# Side-chain replacements in a minibinder against a MerR-type HTH protein

The target is an HTH MerR-type domain-containing protein from Prosthecomicrobium hirschii, and the binder has 90 residues.

Target sequence: MTDLTDSQIRHGVNNGTLPLPVRSSNDSHYRRYSVADAIACLAADALVGRHLGAETVTSLIYENFDHLQKVARVYQDASVPGYFAIVRVGWTDGTRRLERLAVAIGPAADLRVVSRHGLVPIGDIDGDMIAIAATNITSLVSGLRQRAAKLGIGFEIGAV

Starting binder sequence: MSEELERILEEVISSRPRVRALFSPGAPEDPGYPEKLRELLRKAARYAFYVAISRLGYDFPEEMPPEEARRVAEEAAEAARRVIERLLGR

Backbone model:
């Protein structure tokens, strides 16, 4: 497991704009940060905007941390990039139009939403994708790998 | 796996009024009905496939051995076909 410098991560954390995996560690000045933590921070920074607040982005990334690591690992050297996206999906429920935010991952041509049934197509069978904010995880990973190489640090995404 | 995929597909279809409308008595008279039905079958098969690979512990088809992916795709397509034929009354 490769750690980034505390300064590189702490800048984002101190500004209150980047997530940390609080459940995985105790309160400490000596907290270690993984490559996956760095990916989460960079993804959050890329996704926060005028239509998505930092709290919302951070919560969705934290809740889907395993999926973020998975798309990063699977698509780091793939022929197409892998994305982590926050999508607004809409569909009809009886007489009402419903909308919600969901997380979707995968290549652009096959983004799939995290659901109780697994990763399923956006909109299932009849829903619409109303809006999407996506970040290219493969590109973020490539940048972090280059930085790790420059610093002489090993680079490993997630557990084994 | 097939029985569970069919239950999930039927649940999803039943919750979607625009999809259910394709099984209404007057639906075959609508313009483009054969194409709409073919599209529904394709979407249902795709949905079932991703449910099935999730059940097998995969997130992405790229993680699967090619032979396993083909077998699961065939099972998913058959499940989708059975559900749609049942809803059509065949």
């Amino acid at each position: 497991m490769t750690d980034l410098t505390d300064s590189q991560i702490r800048h984002g954390v101190n500004n209150g704009t980047l997530p940390l995996p609080v459940r995985s560690s105790n309160d400490s000045h000596y907290r270690r940060y993984s490559v996956a933590d760095a990916i989460a921070c960079l993804a959050a920074d890329a996704l926060v905007g005028r239509h998505l607040g930092a709290e919302t982005v951070t919560s969705l990334i934290y809740e889907n941390f395993d999926h973020l690591q998975k798309v990063a690992r699977v698509y780091q050297d793939a022929s197409v990039p892998g994305y982590f996206a926050i999508v607004r999906v809409g569909w009809t429920d009886g007489t009402r139009r419903l909308e919600r935010l969901a997380v979707a991952i995968g290549p652009a041509a096959d983004l799939r939403v995290v659901s109780r049934h697994g990763l399923v197509p956006i909109g299932d069978i009849d829903g619409d994708m109303i809006a999407i904010a996506a970040t290219n995880i493969t590109s973020l990973v490539s940048g972090l790998r280059q930085r790790a190489a420059k610093l002489g640090i090993g680079f490993e995404i997630g557990a084994v | 796996m097939s029985e569970e995929l069919e239950r999930i597909l039927e649940e999803v279809i039943s919750s979607r009024p625009r999809v259910r409308a394709l099984f209404s008595p007057g639906a075959p008279e609508d313009p483009g009905y054969p194409e709409k039905l073919r599209e529904l079958l394709r979407k249902a098969a795709r949905y079932a496939f991703y449910v099935a690979i999730s059940r097998l512990g995969y997130d992405f088809p790229e993680e699967m051995p090619p032979e396993e992916a083909r077998r699961v795709a065939e099972e998913a397509a058959e499940a989708a076909r059975r559900v749609i034929e049942r809803l059509l009354g065949r």

The site has two main parts. In one, helical target residues K70, V71, V74 and Y75 join strand residue I105 to receive the binder loop carrying D59, F60, E62 and E63. In the other, target residues R116 to D126 run through loops and a short strand, facing binder helices 1 and 3, with target D110 and R112 also within reach of helix 3.

All structures and effects on binding described here are computed, not measured. Each mutant is made from, and compared with, the current lead, which at first is the starting binder.

## 1. Mutant V12Y

The V12Y replacement enhances predicted affinity for the target. In binder helix 1, valine rests against target I125, whereas the longer tyrosine lies against target D124 and hydrogen-bonds to it. Nearby, binder R16 trades its salt bridge with D124 for a hydrogen bond to that residue's backbone, and binder R16 and V19 leave target D126. Binder E11 and V51 gain contacts with target H117. The benefit may come from both the new bond and this rearrangement. The mutant becomes the current lead.

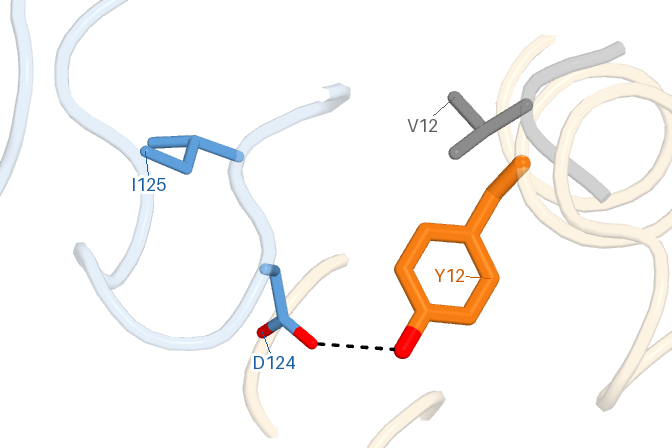
V12Y near target D124 and I125, with the old side chain in gray, the new one in orange and target residues in blue. Here and below, any dashes link polar atoms that lie close in one sampled model; the discussion ignores those that don't recur across predictions.

## 2. Mutant R16S

R16S likely makes the binder much looser than the current lead. R16, in the loop after binder helix 1, hydrogen-bonds to the backbone of target D124. With serine, the model cannot place the binder reliably. Serine is probably too short for this bond, and it removes a positive charge beside an acidic target loop. R16 is retained.

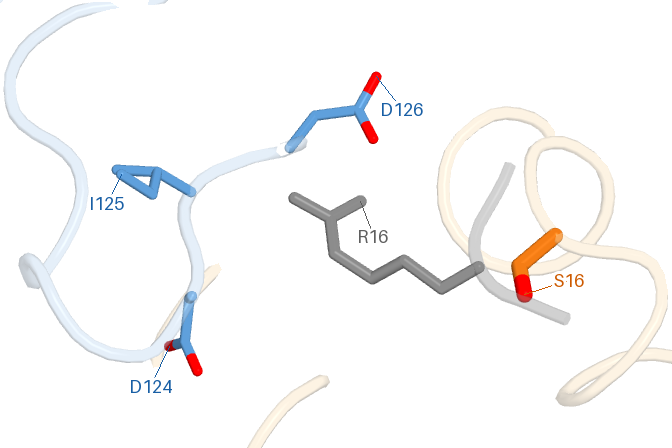
R16S with target D124, I125 and D126.

## 3. Mutant F60Y

F60Y leaves the binder weaker in the prediction. The ring of binder F60 sits among target K70, V71, V74, Y75, I105, G106 and R112. Tyrosine keeps most of these neighbours but loses I105 and G106, and binder D59 also loses touch with I105. The added hydroxyl appears to keep the ring from seating fully in this largely nonpolar pocket. The current lead stands.

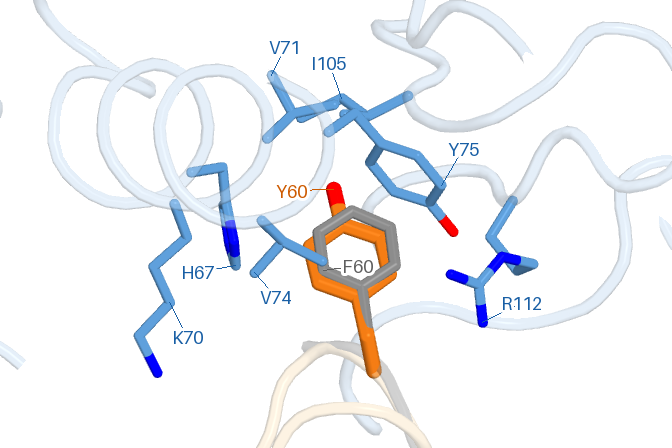
F60Y with target H67, K70, V71, V74, Y75, I105 and R112.

## 4. Mutant I8H/R16N/R46K/Y47M

The complex formed with I8H/R16N/R46K/Y47M is likely far looser than with the current lead. Binder I8 normally touches target H117, and R16 bonds to the target D124 backbone. In binder helix 3, R46 pairs with target D110 and contacts P121, while Y47 covers target V120 and D124. No dependable complex emerges once all four change, so the loss cannot be assigned to any one. None is kept.

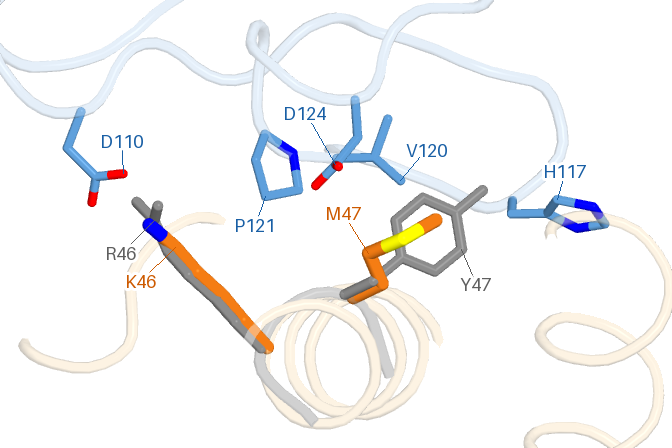
Y47M and R46K laid onto the current lead's pose, with target D110, H117, V120, P121 and D124.

## 5. Mutant E63K

The E63K replacement sharply reduces predicted affinity. Both side chains touch target V74, but the surrounding binder loop changes its contacts. Binder G57 loses its backbone hydrogen bond to target K70, and D59 loses its bond to target H67 and its contact with I105. New interactions of binder E62 with target Y75 and R112 do not compensate. A positive charge close to target K70 plausibly unsettles the loop. E63 stays.

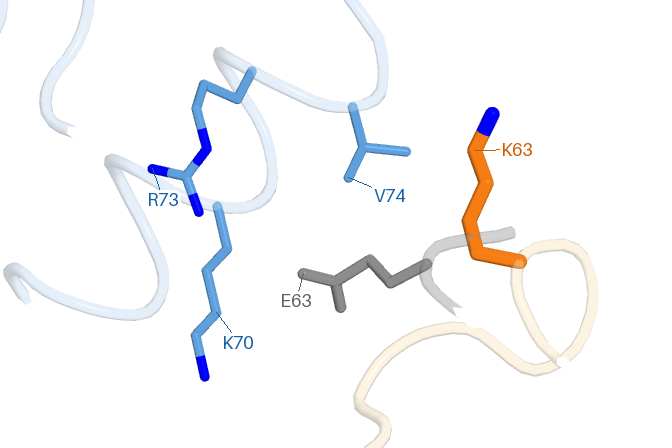
E63K with target K70, R73 and V74.

## 6. Mutant S15E/S54T/R55H/D59Y

S15E/S54T/R55H/D59Y likely loosens binding greatly. Binder S15 has no stable target partner, but S54 hydrogen-bonds to the backbone of target L119, R55 to target H117, and D59 to target H67. D59 also forms a salt bridge with target K70, which tyrosine cannot reproduce. That is one possible cause, but the mutant's placement is uncertain and the four effects cannot be separated. The current lead is unchanged.

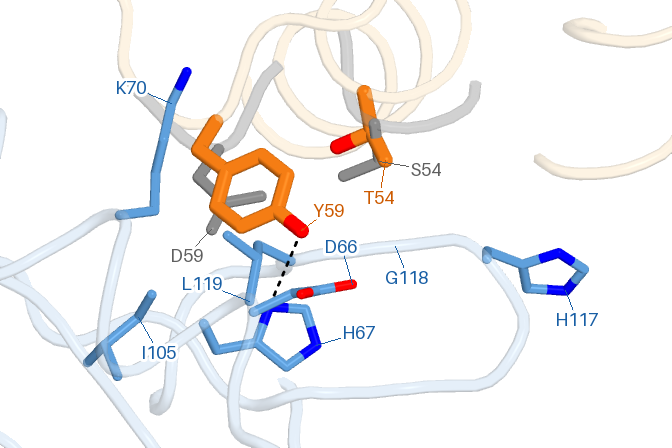
D59Y and S54T with target D66, H67, K70, I105, H117, G118 and L119.

## 7. Mutant Y12F

Y12F leaves a much weaker predicted binder, with no well-defined position on the target. Phenylalanine keeps the ring of binder Y12 but lacks the hydroxyl able to bond to target D124. Since the small valine of the starting binder does support a complex, the inference is that a bulky ring beside this aspartate pays off only when it brings a polar partner. Y12 is retained.

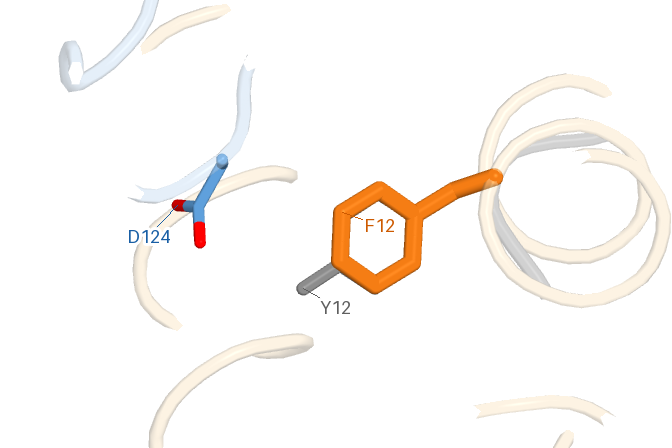
Y12F with target D124.

## 8. Mutant V51N/D59T/F60W/E62F

With V51N/D59T/F60W/E62F, the complex is expected to be far looser. In the current lead, binder V51 contacts target H117, D59 pairs with target K70, F60 fills the pocket, and E62 only grazes target V74 and Y75. The mutant makes position 51 polar, removes two negative charges and enlarges the pocket ring. Its binding mode is unresolved, no single cause can be identified, and the set is dropped.

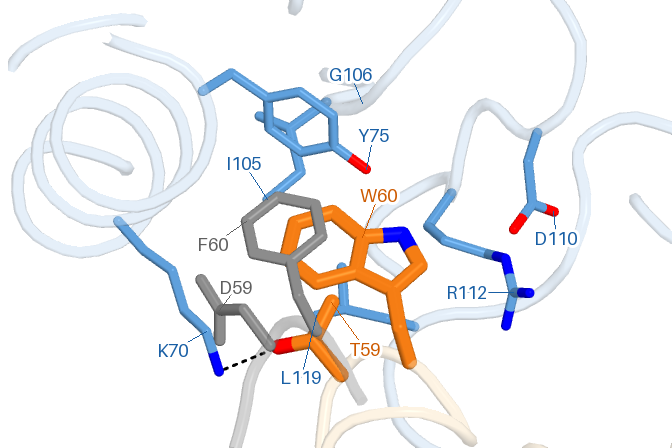
F60W and D59T with target K70, Y75, I105, G106, D110, R112 and L119.

## 9. Mutant Y47H

The Y47H replacement greatly reduces predicted affinity. From binder helix 3, Y47 lies across target V120 and D124. Histidine offers a smaller, more polar ring, and the model no longer settles on a complex. The broad face of tyrosine is probably needed to cover this surface, particularly the nonpolar V120. Y47 stays.

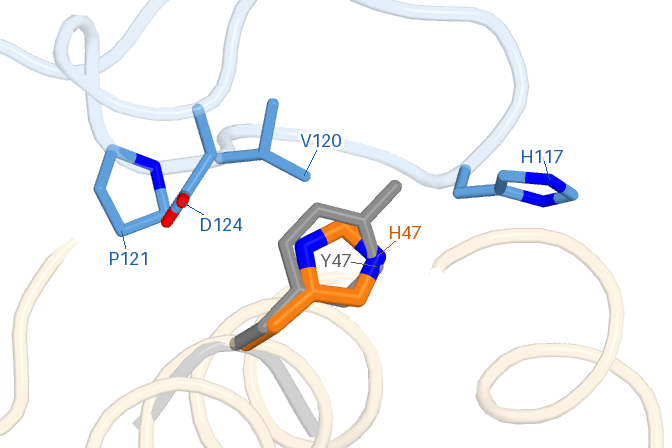
Y47H laid onto the current lead's pose, with target H117, V120, P121 and D124.

## 10. Mutant Y50F/F60L/E62L/E63I

Y50F/F60L/E62L/E63I likely makes the binder far looser. Binder Y50 hydrogen-bonds to target D110 and touches R112 and P121, while binder F60, E62 and E63 face the target patch around V74. The mutant loses a hydroxyl, the pocket ring and two negative charges, and cannot be docked with confidence. Nonpolar side chains alone appear insufficient, although the individual contributions are unknown. The current lead stands.

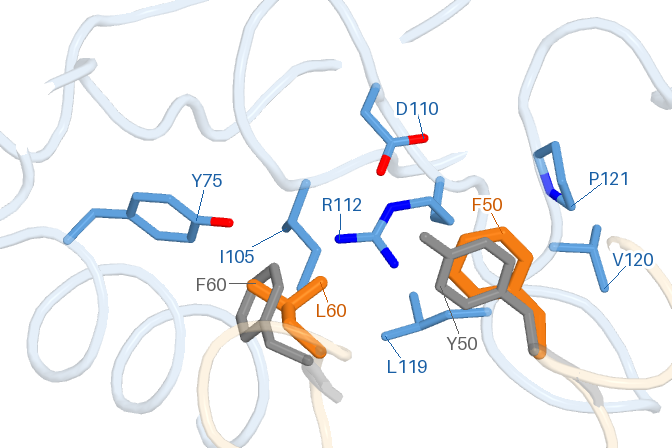
F60L and Y50F laid onto the current lead's pose, with target Y75, I105, D110, R112, L119, V120 and P121.

## 11. Mutant D59E

D59E leaves the binder much weaker by prediction. Binder D59 fits against target H67, K70, I105 and L119, with a hydrogen bond to H67 and a salt bridge to K70. Glutamate preserves the charge but adds a methylene group, and no reliable complex results. This suggests that the carboxylate must sit at just the distance aspartate provides. D59 is retained.

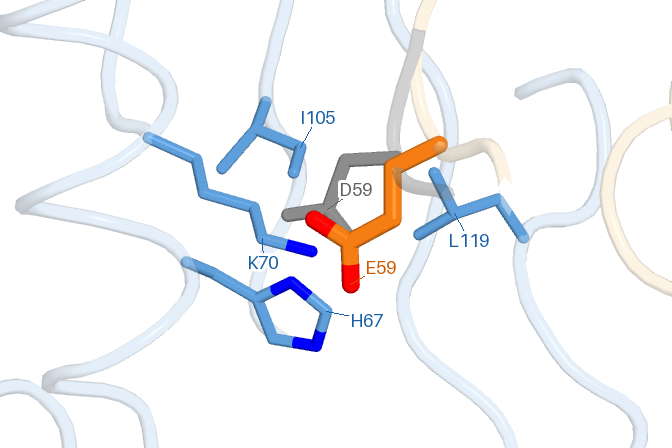
D59E with target H67, K70, I105 and L119.

## 12. Mutant F60W

The complex bearing F60W alone is likely far looser than with the current lead. The binder's position becomes uncertain, so the new contacts cannot be read. Tryptophan's double ring is probably too large for the space between target V71, V74, Y75 and I105. This replacement could by itself account for the loss in mutant 8, though it does not clear the other three. F60 stays.

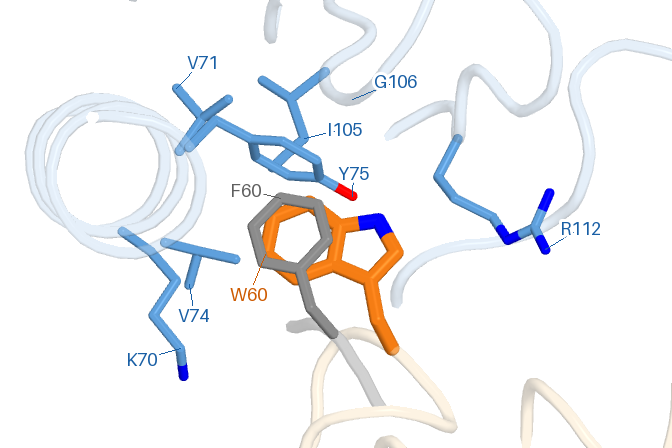
F60W with target K70, V71, V74, Y75, I105, G106 and R112.

## 13. Mutant I8L

The I8L replacement strongly reduces predicted affinity and leaves the complex poorly defined. I8, in binder helix 1, touches only target H117, and leucine has the same size and nonpolar character. The different branching may disturb that contact or the seating of the helix, but the contacts do not explain so large an effect. I8 is retained.

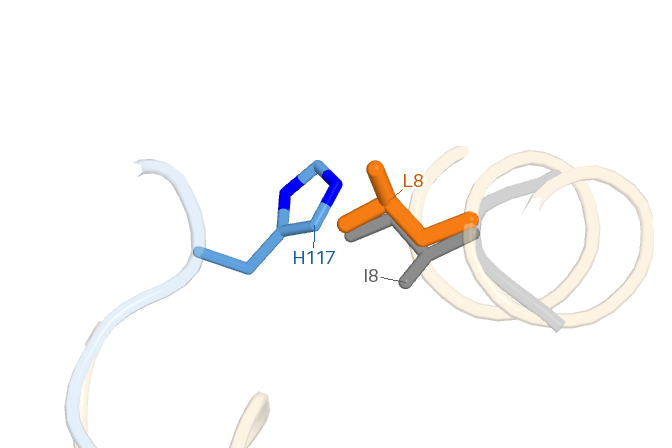
I8L laid onto the current lead's pose, with target H117.

## 14. Mutant F60V

F60V likely gives a much looser binder, again without a trustworthy placement. Valine is nonpolar but probably too short to span the target pocket from V74 and Y75 to I105 and G106. Together with the tyrosine and tryptophan results, this points to a pocket closely matched to phenylalanine. The current lead is unchanged.

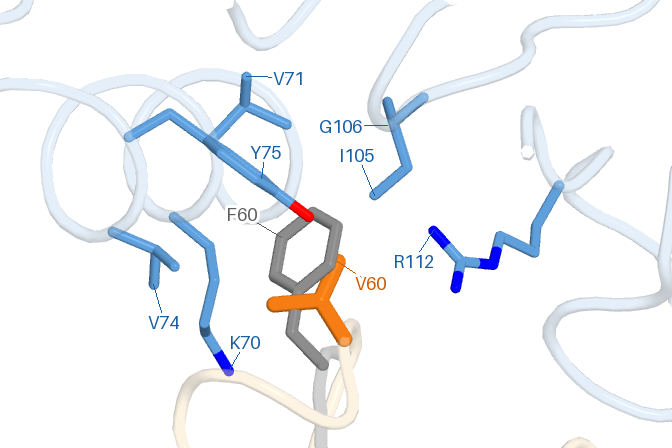
F60V with target K70, V71, V74, Y75, I105, G106 and R112.

## 15. Mutant Y50S

Y50S leaves the binder stronger in the prediction. Serine in binder helix 3 keeps the contact with target P121 but gives up tyrosine's hydrogen bond to target D110 and its contact with R112. Binder F60 also loses touch with R112. Lost contacts do not explain a gain, though removing the large ring may relieve crowding. The mutant becomes the current lead, carrying V12Y/Y50S.

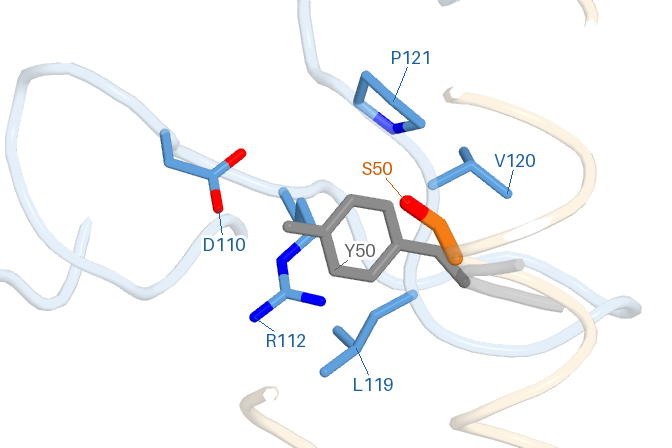
Y50S with target D110, R112, L119, V120 and P121.

## 16. Mutant V19Y/G32N/K43R/R55H

The complex formed with V19Y/G32N/K43R/R55H is likely tighter than with the current lead. In binder helix 3, K43 only brushes target D124, whereas R43 forms a salt bridge with it. Binder Y19, in helix 2, gains a marginal contact with D124, and position 32 has no stable target partner before or after. Binder H55 gives up arginine's hydrogen bond to target H117 and only skims it. The salt bridge is a plausible source of the gain, but no mutant isolates it. All four replacements are kept.

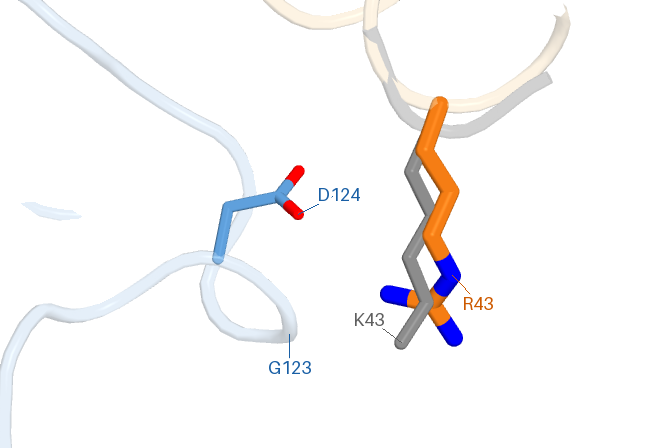
K43R with target G123 and D124.

## Best design

The best design carries V12Y/V19Y/G32N/K43R/Y50S/R55H. It is predicted to bind far better than the starting binder, and its interface is modelled with confidence.

Final binder sequence: MSEELERILEEYISSRPRYRALFSPGAPEDPNYPEKLRELLRRAARYAFSVAISHLGYDFPEEMPPEEARRVAEEAAEAARRVIERLLGR

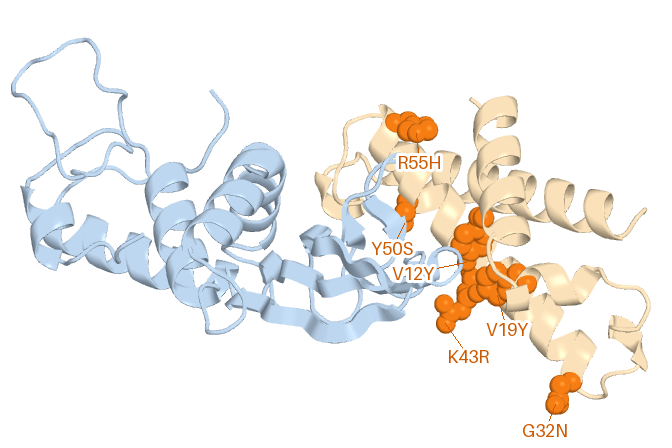
The whole final complex, with the target in pale blue, the binder in pale orange and side chains that differ from the start as orange spheres.

## What the target wants from a binder

At the helical patch, the predictions favor phenylalanine at binder position 60, flanked by acidic residues. Aspartate at 59 engages target H67 and K70, and glutamate at 63 also pairs with K70 in the final complex. They disfavor tyrosine, tryptophan or valine at 60, a longer acid at 59 and a positive charge at 63.

Around target D124, the predictions favor hydrogen-bond donors and positive charge: binder Y12 and R16, with salt bridges from R43 and R46 in the final complex, although neither of those two is tested alone. Binder Y47 covers the adjoining target V120, and I8 meets target H117. Phenylalanine at 12, serine at 16, histidine at 47 and leucine at 8 are each best avoided.

At binder position 50, facing target P121, the predictions prefer a small serine to tyrosine, even at the cost of a hydrogen bond. Across the site, they favor exact shape and well-placed polar groups over added bulk or hydrophobicity.